The chemical problem here is how to cover a greasy surface with polar edges. The site, on the 2-methylcitrate dehydratase PrpD from Acetobacteraceae, is largely leucine, valine and phenylalanine presented by helices and nearby loops. Such side chains offer no hydrogen bonds, so a binder has to match their shape while accommodating the charges and backbone groups around them.

The target sequence: MTSIHTALDSLRGIMSQHGLRHADIASVEVGCGHMTHVHTAWPYRPEGITSAQMNLFFGLGLIATGGSVGAGDFTEARLRDPLILDFIRRVSAHEDAELEAMGPEYRHACRMVVTTRDGRRLPHEELRRRGSPENPVTFAELEAKFRANLAGLLSEGEMRTVVDAVGDFETLRDVGPVVAVLSKPRPHAPSRRDAA

The starting design, a 79-residue minibinder: NDDDDRRRRRLRLLLQAALLNFFAELVLNPDDGPSPEELVERAFERAREIAGERDPDDEEEEAIERFRRFLYRLARALQ

Folding the sequences together gives this model.
């Protein structure tokens, strides 16, 4: 499951950034490391929920046609959804030798090219699994991801409250301000935001 | 020494990542969200993906386990 998340995020991002719907996409090419390719990029067959949860192509189909991948999105009806199956036929995957050569700390790295039906070629690359001793992730990068995930759900002041508390959590003696932010009723939060 | 400092920084980053992921999950899944145990597991799974995988020593593992128990209690208090 986690090994395909980089590709899912990449497709969601490309579609959001360029205002694409699944019908606008002619093809998707995915480059990934060896283990990701072997474990997830087998031809999709609607044979069961557990199998679908591990399949790269089905996951991309869910993103393209519904925009989310959660436990409730894996139903028997969705396994055979004609829109998903049609999108899957437009996706191909390969082992990317450059990504594989980068080593195990980049095992989740993904390259993607979305080709639109009007002929635009939209490349994307995500290498953020650089948490090795030689290339450590920074707190600023963690903050950026948190802000992106919660955009539109928390105000800037609320974001700052949580981020500051986490950035100095060893000296935090009162979690009350963070609890207050997290306990507020949200007007609308049935799932993730429509756009990613 | 320098090796100890590097290990402490990596552990700190892992815990910070887990905490941010935990808070994000709470905001994103307010009604039919994961159980407290599932929230904690997701938080650390994603933190290792972000902060990098490493083999913790016994002291680091104990600190991680104490922090997991803290997040569990926090998740129960916030549900």
């Amino acid at each position: 499951m986690t090994s395909i998340h980089t590709a899912l995020d990449s497709l969601r991002g490309i579609m959001s950034q360029h205002g694409l719907r699944h019908a606008d996409i002619a093809s998707v090419e995915v480059g990934c490391g060896h283990m990701t390719h072997v474990h997830t990029a087998w031809p999709y067959r609607p044979e069961g929920i557990t199998s679908a949860q591990m399949n790269l192509f089905f996951g991309l189909g869910l993103i393209a046609t519904g925009g989310s991948v959660g436990a409730g999105d894996f139903t028997e009806a969705r396994l055979r959804d004609p829109l998903i199956l049609d999108f899957i036929r437009r996706v191909s995957a390969h082992e990317d030798a450059e990504l594989e050569a980068m080593g195990p700390e980049y095992r989740h790295a993904c390259r993607m090219v979305v080709t639109t039906r009007d002929g635009r070629r939209l490349p994307h690359e995500e290498l953020r699994r650089r948490g090795s001793p030689e290339n450590p992730v920074t707190f600023a990068e963690l903050e950026a991801k948190f802000r992106a995930n919660l955009a539109g759900l928390l105000s800037e002041g609320e974001m700052r409250t949580v981020v500051d508390a986490v950035g100095d959590f060893e000296t935090l003696r009162d979690v009350g301000p963070v609890v207050a932010v997290l306990s507020k009723p949200r007007p609308h939060a049935p799932s993730r935001r429509d756009a990613a | 020494n320098d090796d100890d400092d590097r290990r402490r920084r990596r552990l700190r980053l892992l815990l910070q990542a887990a905490l941010l992921n935990f808070f994000a999950e709470l905001v994103l899944n307010p009604d039919d969200g994961p159980s407290p145990e599932e929230l904690v597991e997701r938080a650390f799974e994603r933190a290792r993906e972000i902060a990098g995988e490493r083999d913790p020593d016994d002291e680091e593992e104990e600190a991680i386990e104490r922090f997991r128990r803290f997040l569990y209690r926090l998740a129960r208090a916030l549900q």

All structures and binding outcomes here are computed rather than measured.

At the start, the binder's first helix supplies most of the contact. Its Leu13, Ala17, Leu19, Leu20, Phe23, Ala24 and Val27 form a nonpolar stripe across a target surface that includes Leu142, Phe146, Leu150 and Val166. Binder Arg12 and Gln16 hydrogen-bond to the target backbone, and the other two helices add scattered contacts. Each trial mutates the best design so far, which I'll call the current lead.

Trial 1 is Pro30Ala, which is predicted to make the binder neither tighter nor looser than the starting design. This loop proline only grazes target Ala189, and alanine has no lasting contact. Neither that touch nor proline's backbone rigidity seems to matter much, and the starting design remains the current lead.

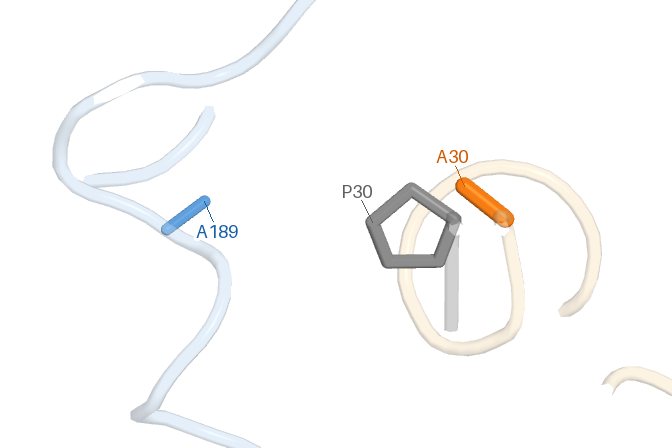
Pro30Ala near target Ala189, with the old side chain in gray, the new one in orange and target residues in blue. Dashes in these pictures mark polar contacts in a single prediction; the text follows the consensus of the predictions, so the two can differ.

In trial 2, predicted binding by the Leu20Phe variant surpasses that of the current lead. From the first helix, leucine rests against target Leu142, Phe146 and Val166. Phenylalanine keeps those partners and also reaches target Phe139, Glu143 and Val163. The likely explanation is that the broad ring fills nonpolar space that leucine leaves open, with aromatic neighbors to lean on. Binder Ala24 loses target Leu150 and binder Ile50 loses target Leu142, but the trade is favorable and Phe20 is carried forward.

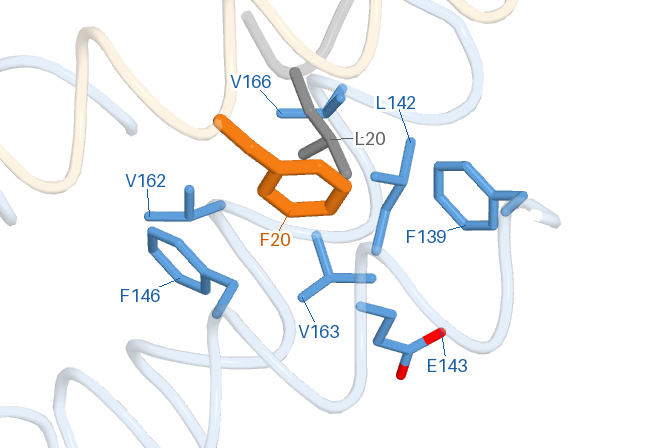
Leu20Phe among target Phe139, Leu142, Glu143, Phe146, Val163 and Val166.

If you make Asp32Gln, as trial 3 does, modelled binding stays about where it is. Neither side chain at this loop position holds on to the target, so removing the negative charge has no obvious interaction to help or harm. Asp32 stays.

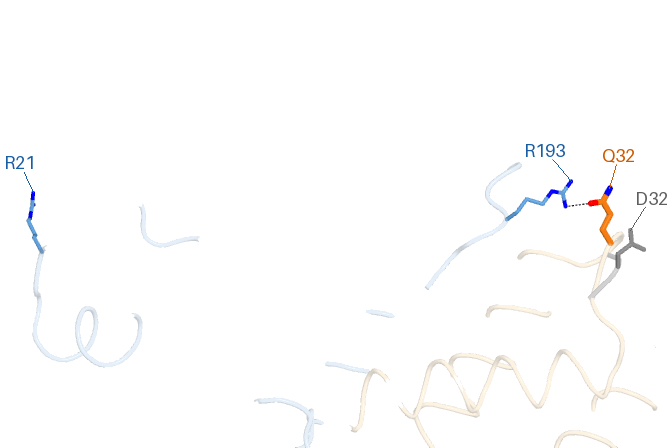
Asp32Gln, shown with target Arg21 and Arg193.

Trial 4 is Glu53Phe, and the prediction reads: probably a neutral change. In the starting model this loop glutamate forms a salt bridge with target Arg107, but in the current lead it already lacks a stable partner. Phenylalanine finds none either. A large ring presumably needs a surface to bury itself against, and the mutation is dropped.

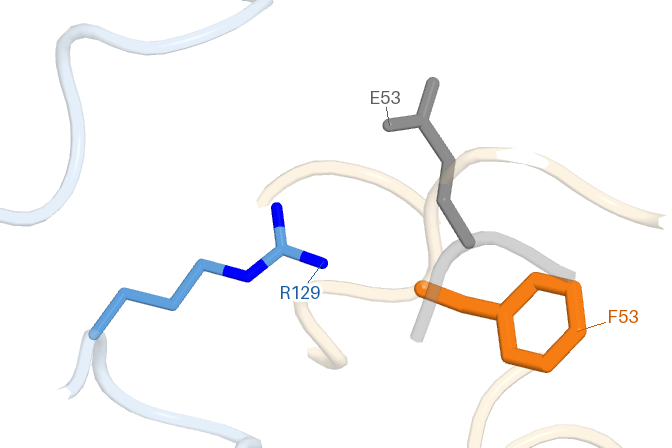
Glu53Phe, shown with target Arg129.

Phe23Met, in trial 5, is predicted to make the binder tighter than the current lead. Both side chains reach from the first helix to target Val162, Val166, Val178 and Leu182, so the local partners don't explain the gain. The binder does shift, bringing its Arg66 against target Glu170 and its Phe70 against target Phe169 and Leu172. Meanwhile, binder Arg12 leaves target Phe169 and binder Ile50 leaves target Val137. Flexible methionine may let the helices settle in a way the rigid ring does not. Met23 joins Phe20 in the current lead.

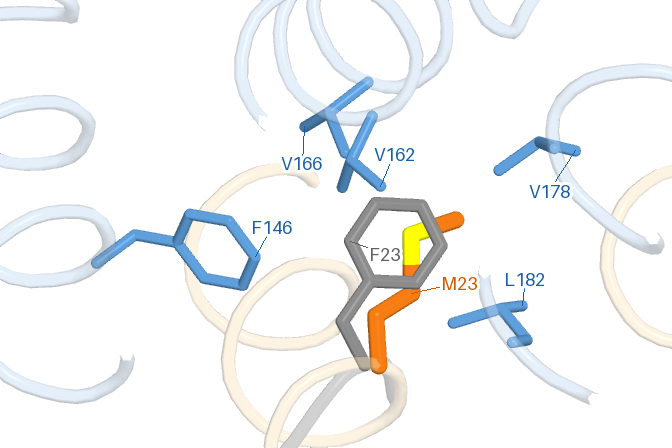
Phe23Met with target Phe146, Val162, Val166, Val178 and Leu182, the old binder laid onto the new pose.

Trial 6 combines Leu14Tyr, Phe20His and Glu53Lys, and its predicted binding trails the current lead's by a wide margin. Binder positions 14, in the first helix, and 53 have no steady partners before or after. The pose moves, and His20 retains target Leu142, Phe146 and Val166 but gives up Phe139, Glu143 and Val163. Histidine is smaller than phenylalanine, and its nitrogens are costly to bury without hydrogen bonds. That makes it my main suspect, though it is not tested alone. All three mutations are discarded.

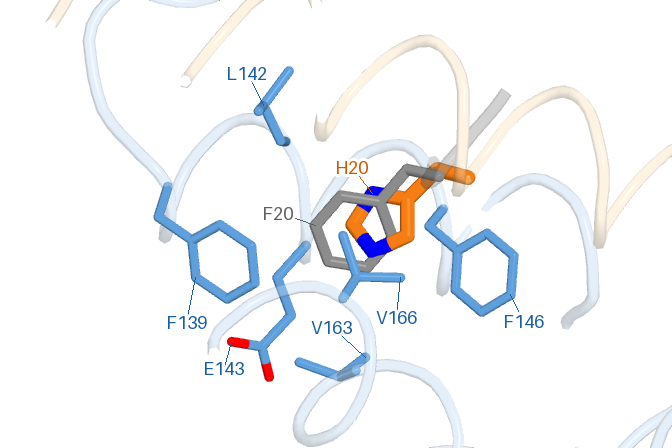
Phe20His among target Phe139, Leu142, Glu143, Phe146, Val163 and Val166.

Make Met23Trp, Glu49Met and Phe67Met together, as in trial 7, and computed binding goes down sharply. Trp23 keeps target Val162, Val178 and Leu182 but loses Val166. Met67, in the third helix, meets target Phe169 as phenylalanine does, while position 49 is disengaged either way. The binder shifts: its Arg12 and Ile50 regain contacts, but its Leu13, Arg66 and Phe70 come away from target Phe139, Glu170 and Phe169, respectively. Tryptophan may be too bulky here, although the other mutations could share the blame. The current lead stands.

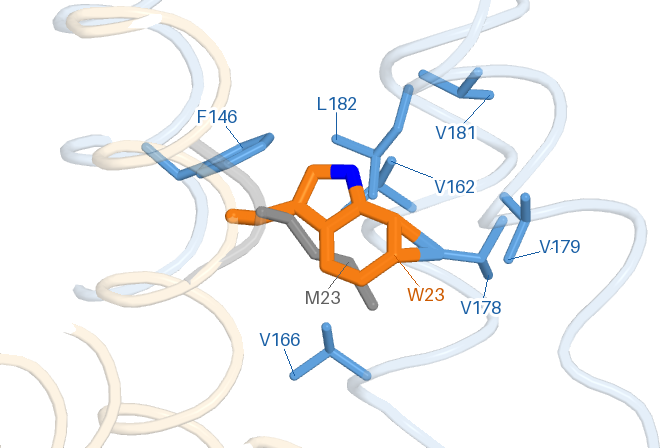
Met23Trp with target Phe146, Val162, Val166, Val178 and Leu182.

For trial 8, Glu49Val, the computed verdict is a probably neutral change. This second-helix glutamate contacts target Thr2 and Arg129 in the starting model, but no longer does so reliably in the current lead. Valine adds no contact, so there is apparently little to lose or gain, and it is not kept.

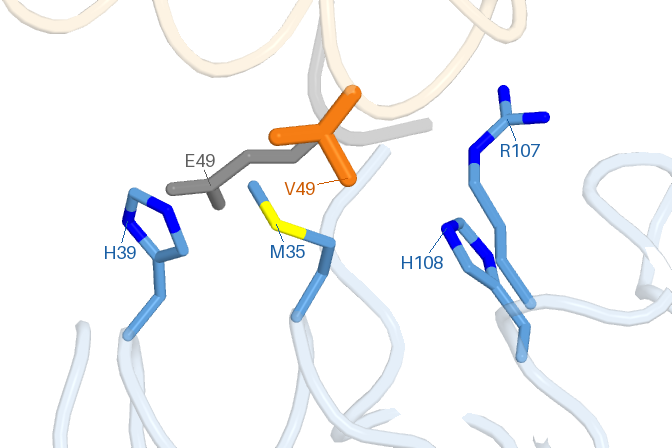
Glu49Val with target Met35, His39, Arg107 and His108, the old binder laid onto the new pose.

Trial 9 brings Phe20Tyr, Ile50Met and Arg54Lys, which are predicted to make a far looser binder than the current lead. The variant cannot be placed reliably on the target, so there are no new contacts to interpret. Beforehand, binder Ile50 in the second helix and Arg54 in a loop have no stable partners, whereas Phe20 is surrounded by mostly nonpolar target residues. Tyrosine's hydroxyl could crowd that pocket or be buried without a hydrogen bond, but with three mutations and no dependable structure this is conjecture. None is retained.

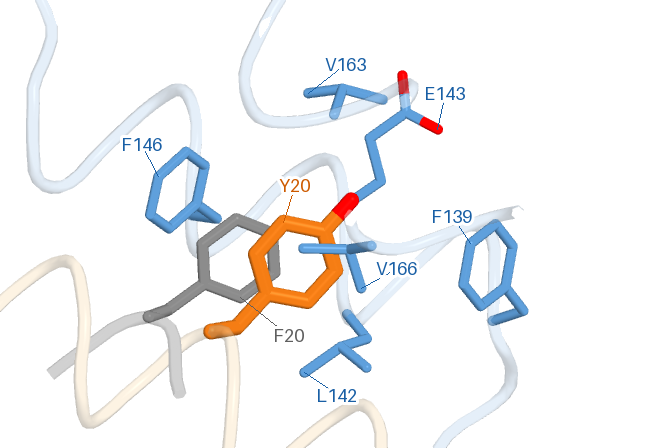
Phe20Tyr, shown with target Phe139, Leu142, Glu143, Phe146, Val163 and Val166.

In trial 10, modelled binding by the Ala24Ser variant resembles that of the current lead. Alanine in the first helix sits against target Phe146, while serine only brushes that ring and target Leu150. Serine is perhaps small enough to be tolerated, but its hydroxyl brings no evident benefit beside these nonpolar residues. Ala24 stays.

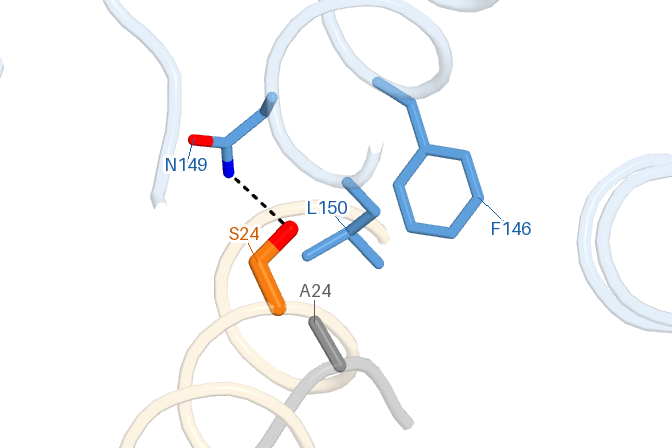
Ala24Ser beside target Phe146, Asn149 and Leu150.

If you make Arg10Tyr, Phe20Ile and Asn29Ala, the set in trial 11, expected binding falls a long way. Tyr10, in the first helix, gains contacts that arginine lacks, hydrogen-bonding to the backbone of target Ser132 and lying against that residue and Pro133. Binder loop position 29 remains unengaged. Ile20 keeps only target Phe146 and Val166 from the ring's former partners.

As the pose shifts, binder Ile50 picks up target Val137 and Leu142, binder Leu13 loses target Thr138 and Phe139, and binder Gln16 loses its hydrogen bond to the target's Val166 backbone. A plausible reading is that shorter, branched isoleucine underfills the pocket and peripheral gains cannot compensate, though its effect is not isolated. The set is rejected.

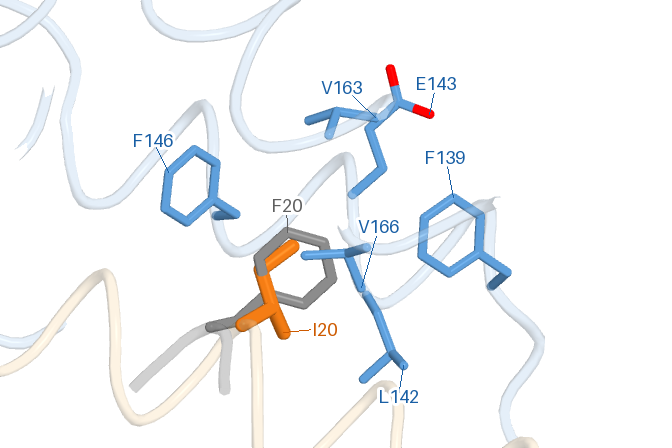
Phe20Ile among target Phe139, Leu142, Glu143, Phe146, Val163 and Val166.

The prediction for trial 12, Arg54Trp: probably no real difference. Neither residue engages the target from this loop. The pose changes, with binder Arg12 and Ile50 gaining contacts while binder Leu13 and Leu19 lose some, and these may roughly cancel. The current lead keeps Arg54.

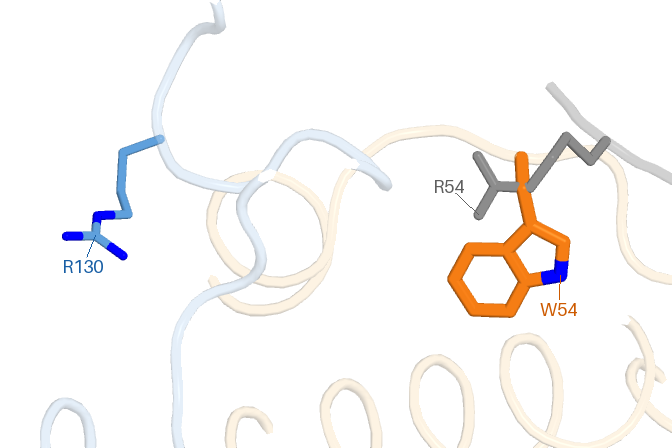
Arg54Trp, shown with target Arg130.

Phe67Asp, in trial 13, is expected to leave the binder neither tighter nor looser than the current lead. Swapping the third-helix ring for a short carboxylate removes its contact with target Phe169. However, the binder repositions so that its Arg12 meets that residue, and its Glu37 and Val40 reach target Val179 and Val175. Binder Met23 and Arg66 lose some packing. The Phe67 contact thus looks dispensable, perhaps because others substitute for it, but the mutation is not adopted.

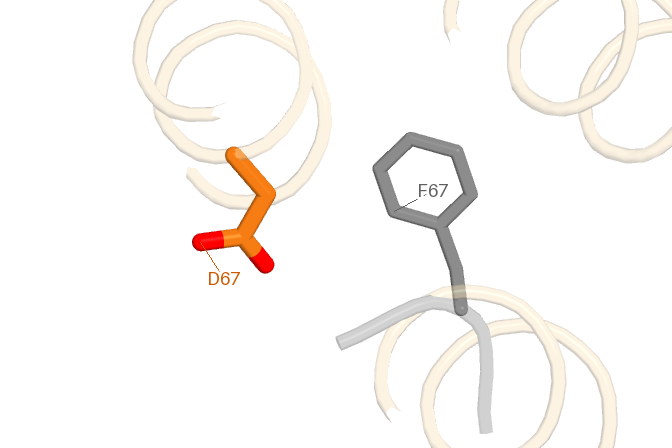
Phe67Asp, with the old binder laid onto the new pose and no target residue close enough to draw.

In trial 14, predicted binding by the Glu53Val variant is much like the current lead's. Neither side chain has a lasting target partner. As with phenylalanine at this loop position, extra hydrophobicity seems to achieve nothing without a surface to cover. Glu53 stays.

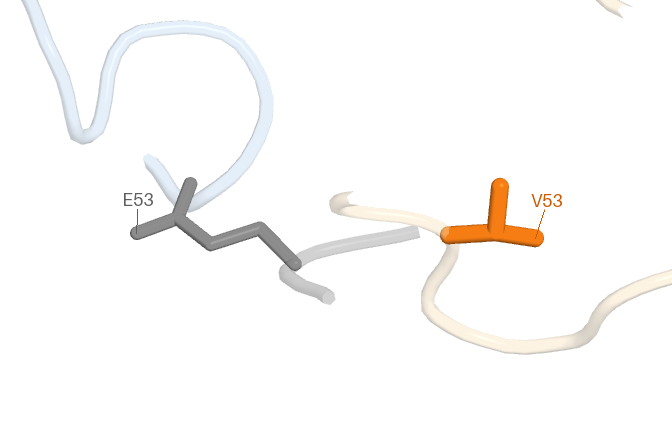
Glu53Val, with the old binder laid onto the new pose and no target residue near enough to show.

Make Arg12Lys, Leu26Arg and Arg66Ala, as in trial 15, and predicted binding goes up. In the first helix, Lys12 preserves the salt bridge to target Glu170 and lies against target Phe169 and Glu170, giving up arginine's hydrogen bond to the target's Gly167 backbone. Farther along, Leu26 skims target Leu182, and Arg26 skims both it and target Ser183. In the third helix, Ala66 loses arginine's contact with target Glu170.

The pose also shifts. Binder Met23 trades target Val178 for Phe146, binder Ile50 regains target Val137, and binder Leu19 and Phe70 leave target Phe169. Lysine may suit this edge by laying its hydrocarbon stem along the ring while its charge pairs with the glutamate, but no single mutation can be credited. All three are kept.

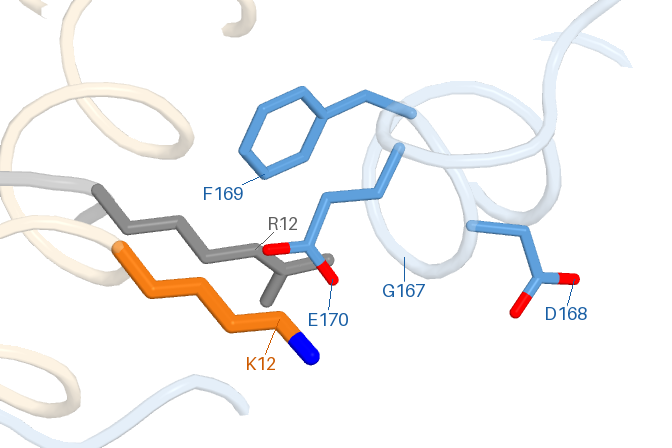
Arg12Lys beside target Gly167, Asp168, Phe169 and Glu170.

That variant is the best design overall, carrying Arg12Lys, Leu20Phe, Phe23Met, Leu26Arg and Arg66Ala. It is predicted to bind far better than the starting design, and its interface is modelled with confidence.

Its sequence: NDDDDRRRRRLKLLLQAALFNFMAERVLNPDDGPSPEELVERAFERAREIAGERDPDDEEEEAIEAFRRFLYRLARALQ

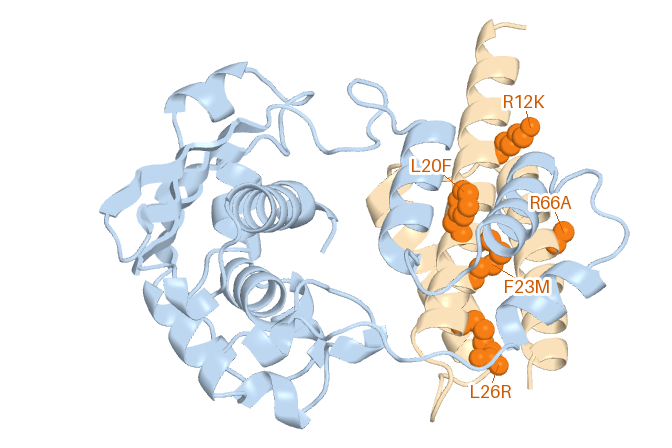
The whole final complex, with the target in pale blue, the binder in pale orange and side chains that differ from the start as orange spheres.

For this target, the predictions favor a helix with a closely fitted nonpolar face. The clearest preferences are phenylalanine at binder position 20, reaching among target Phe139, Leu142, Phe146, Val163 and Val166, and flexible methionine at binder position 23, against target Val162, Val166 and Leu182. Binder Leu13, Leu15, Ala17, Leu19, Ala24, Val27 and Leu28 complete that face, though only position 24 is tested, and it tolerates serine. At the polar edge, the best model pairs a positive residue at binder position 12 with target Glu170 and has binder Gln16 hydrogen-bonding to the target's Val166 backbone.

The predictions argue against histidine, tyrosine or isoleucine at binder position 20 and tryptophan at 23, with the caveat that each appears only alongside other mutations. They are largely indifferent to the single mutations tried at binder positions 30, 32, 49, 53, 54 and 67. They favor refining the fit at 20 and 23 over adding hydrophobic bulk to loops that have no hold on the target.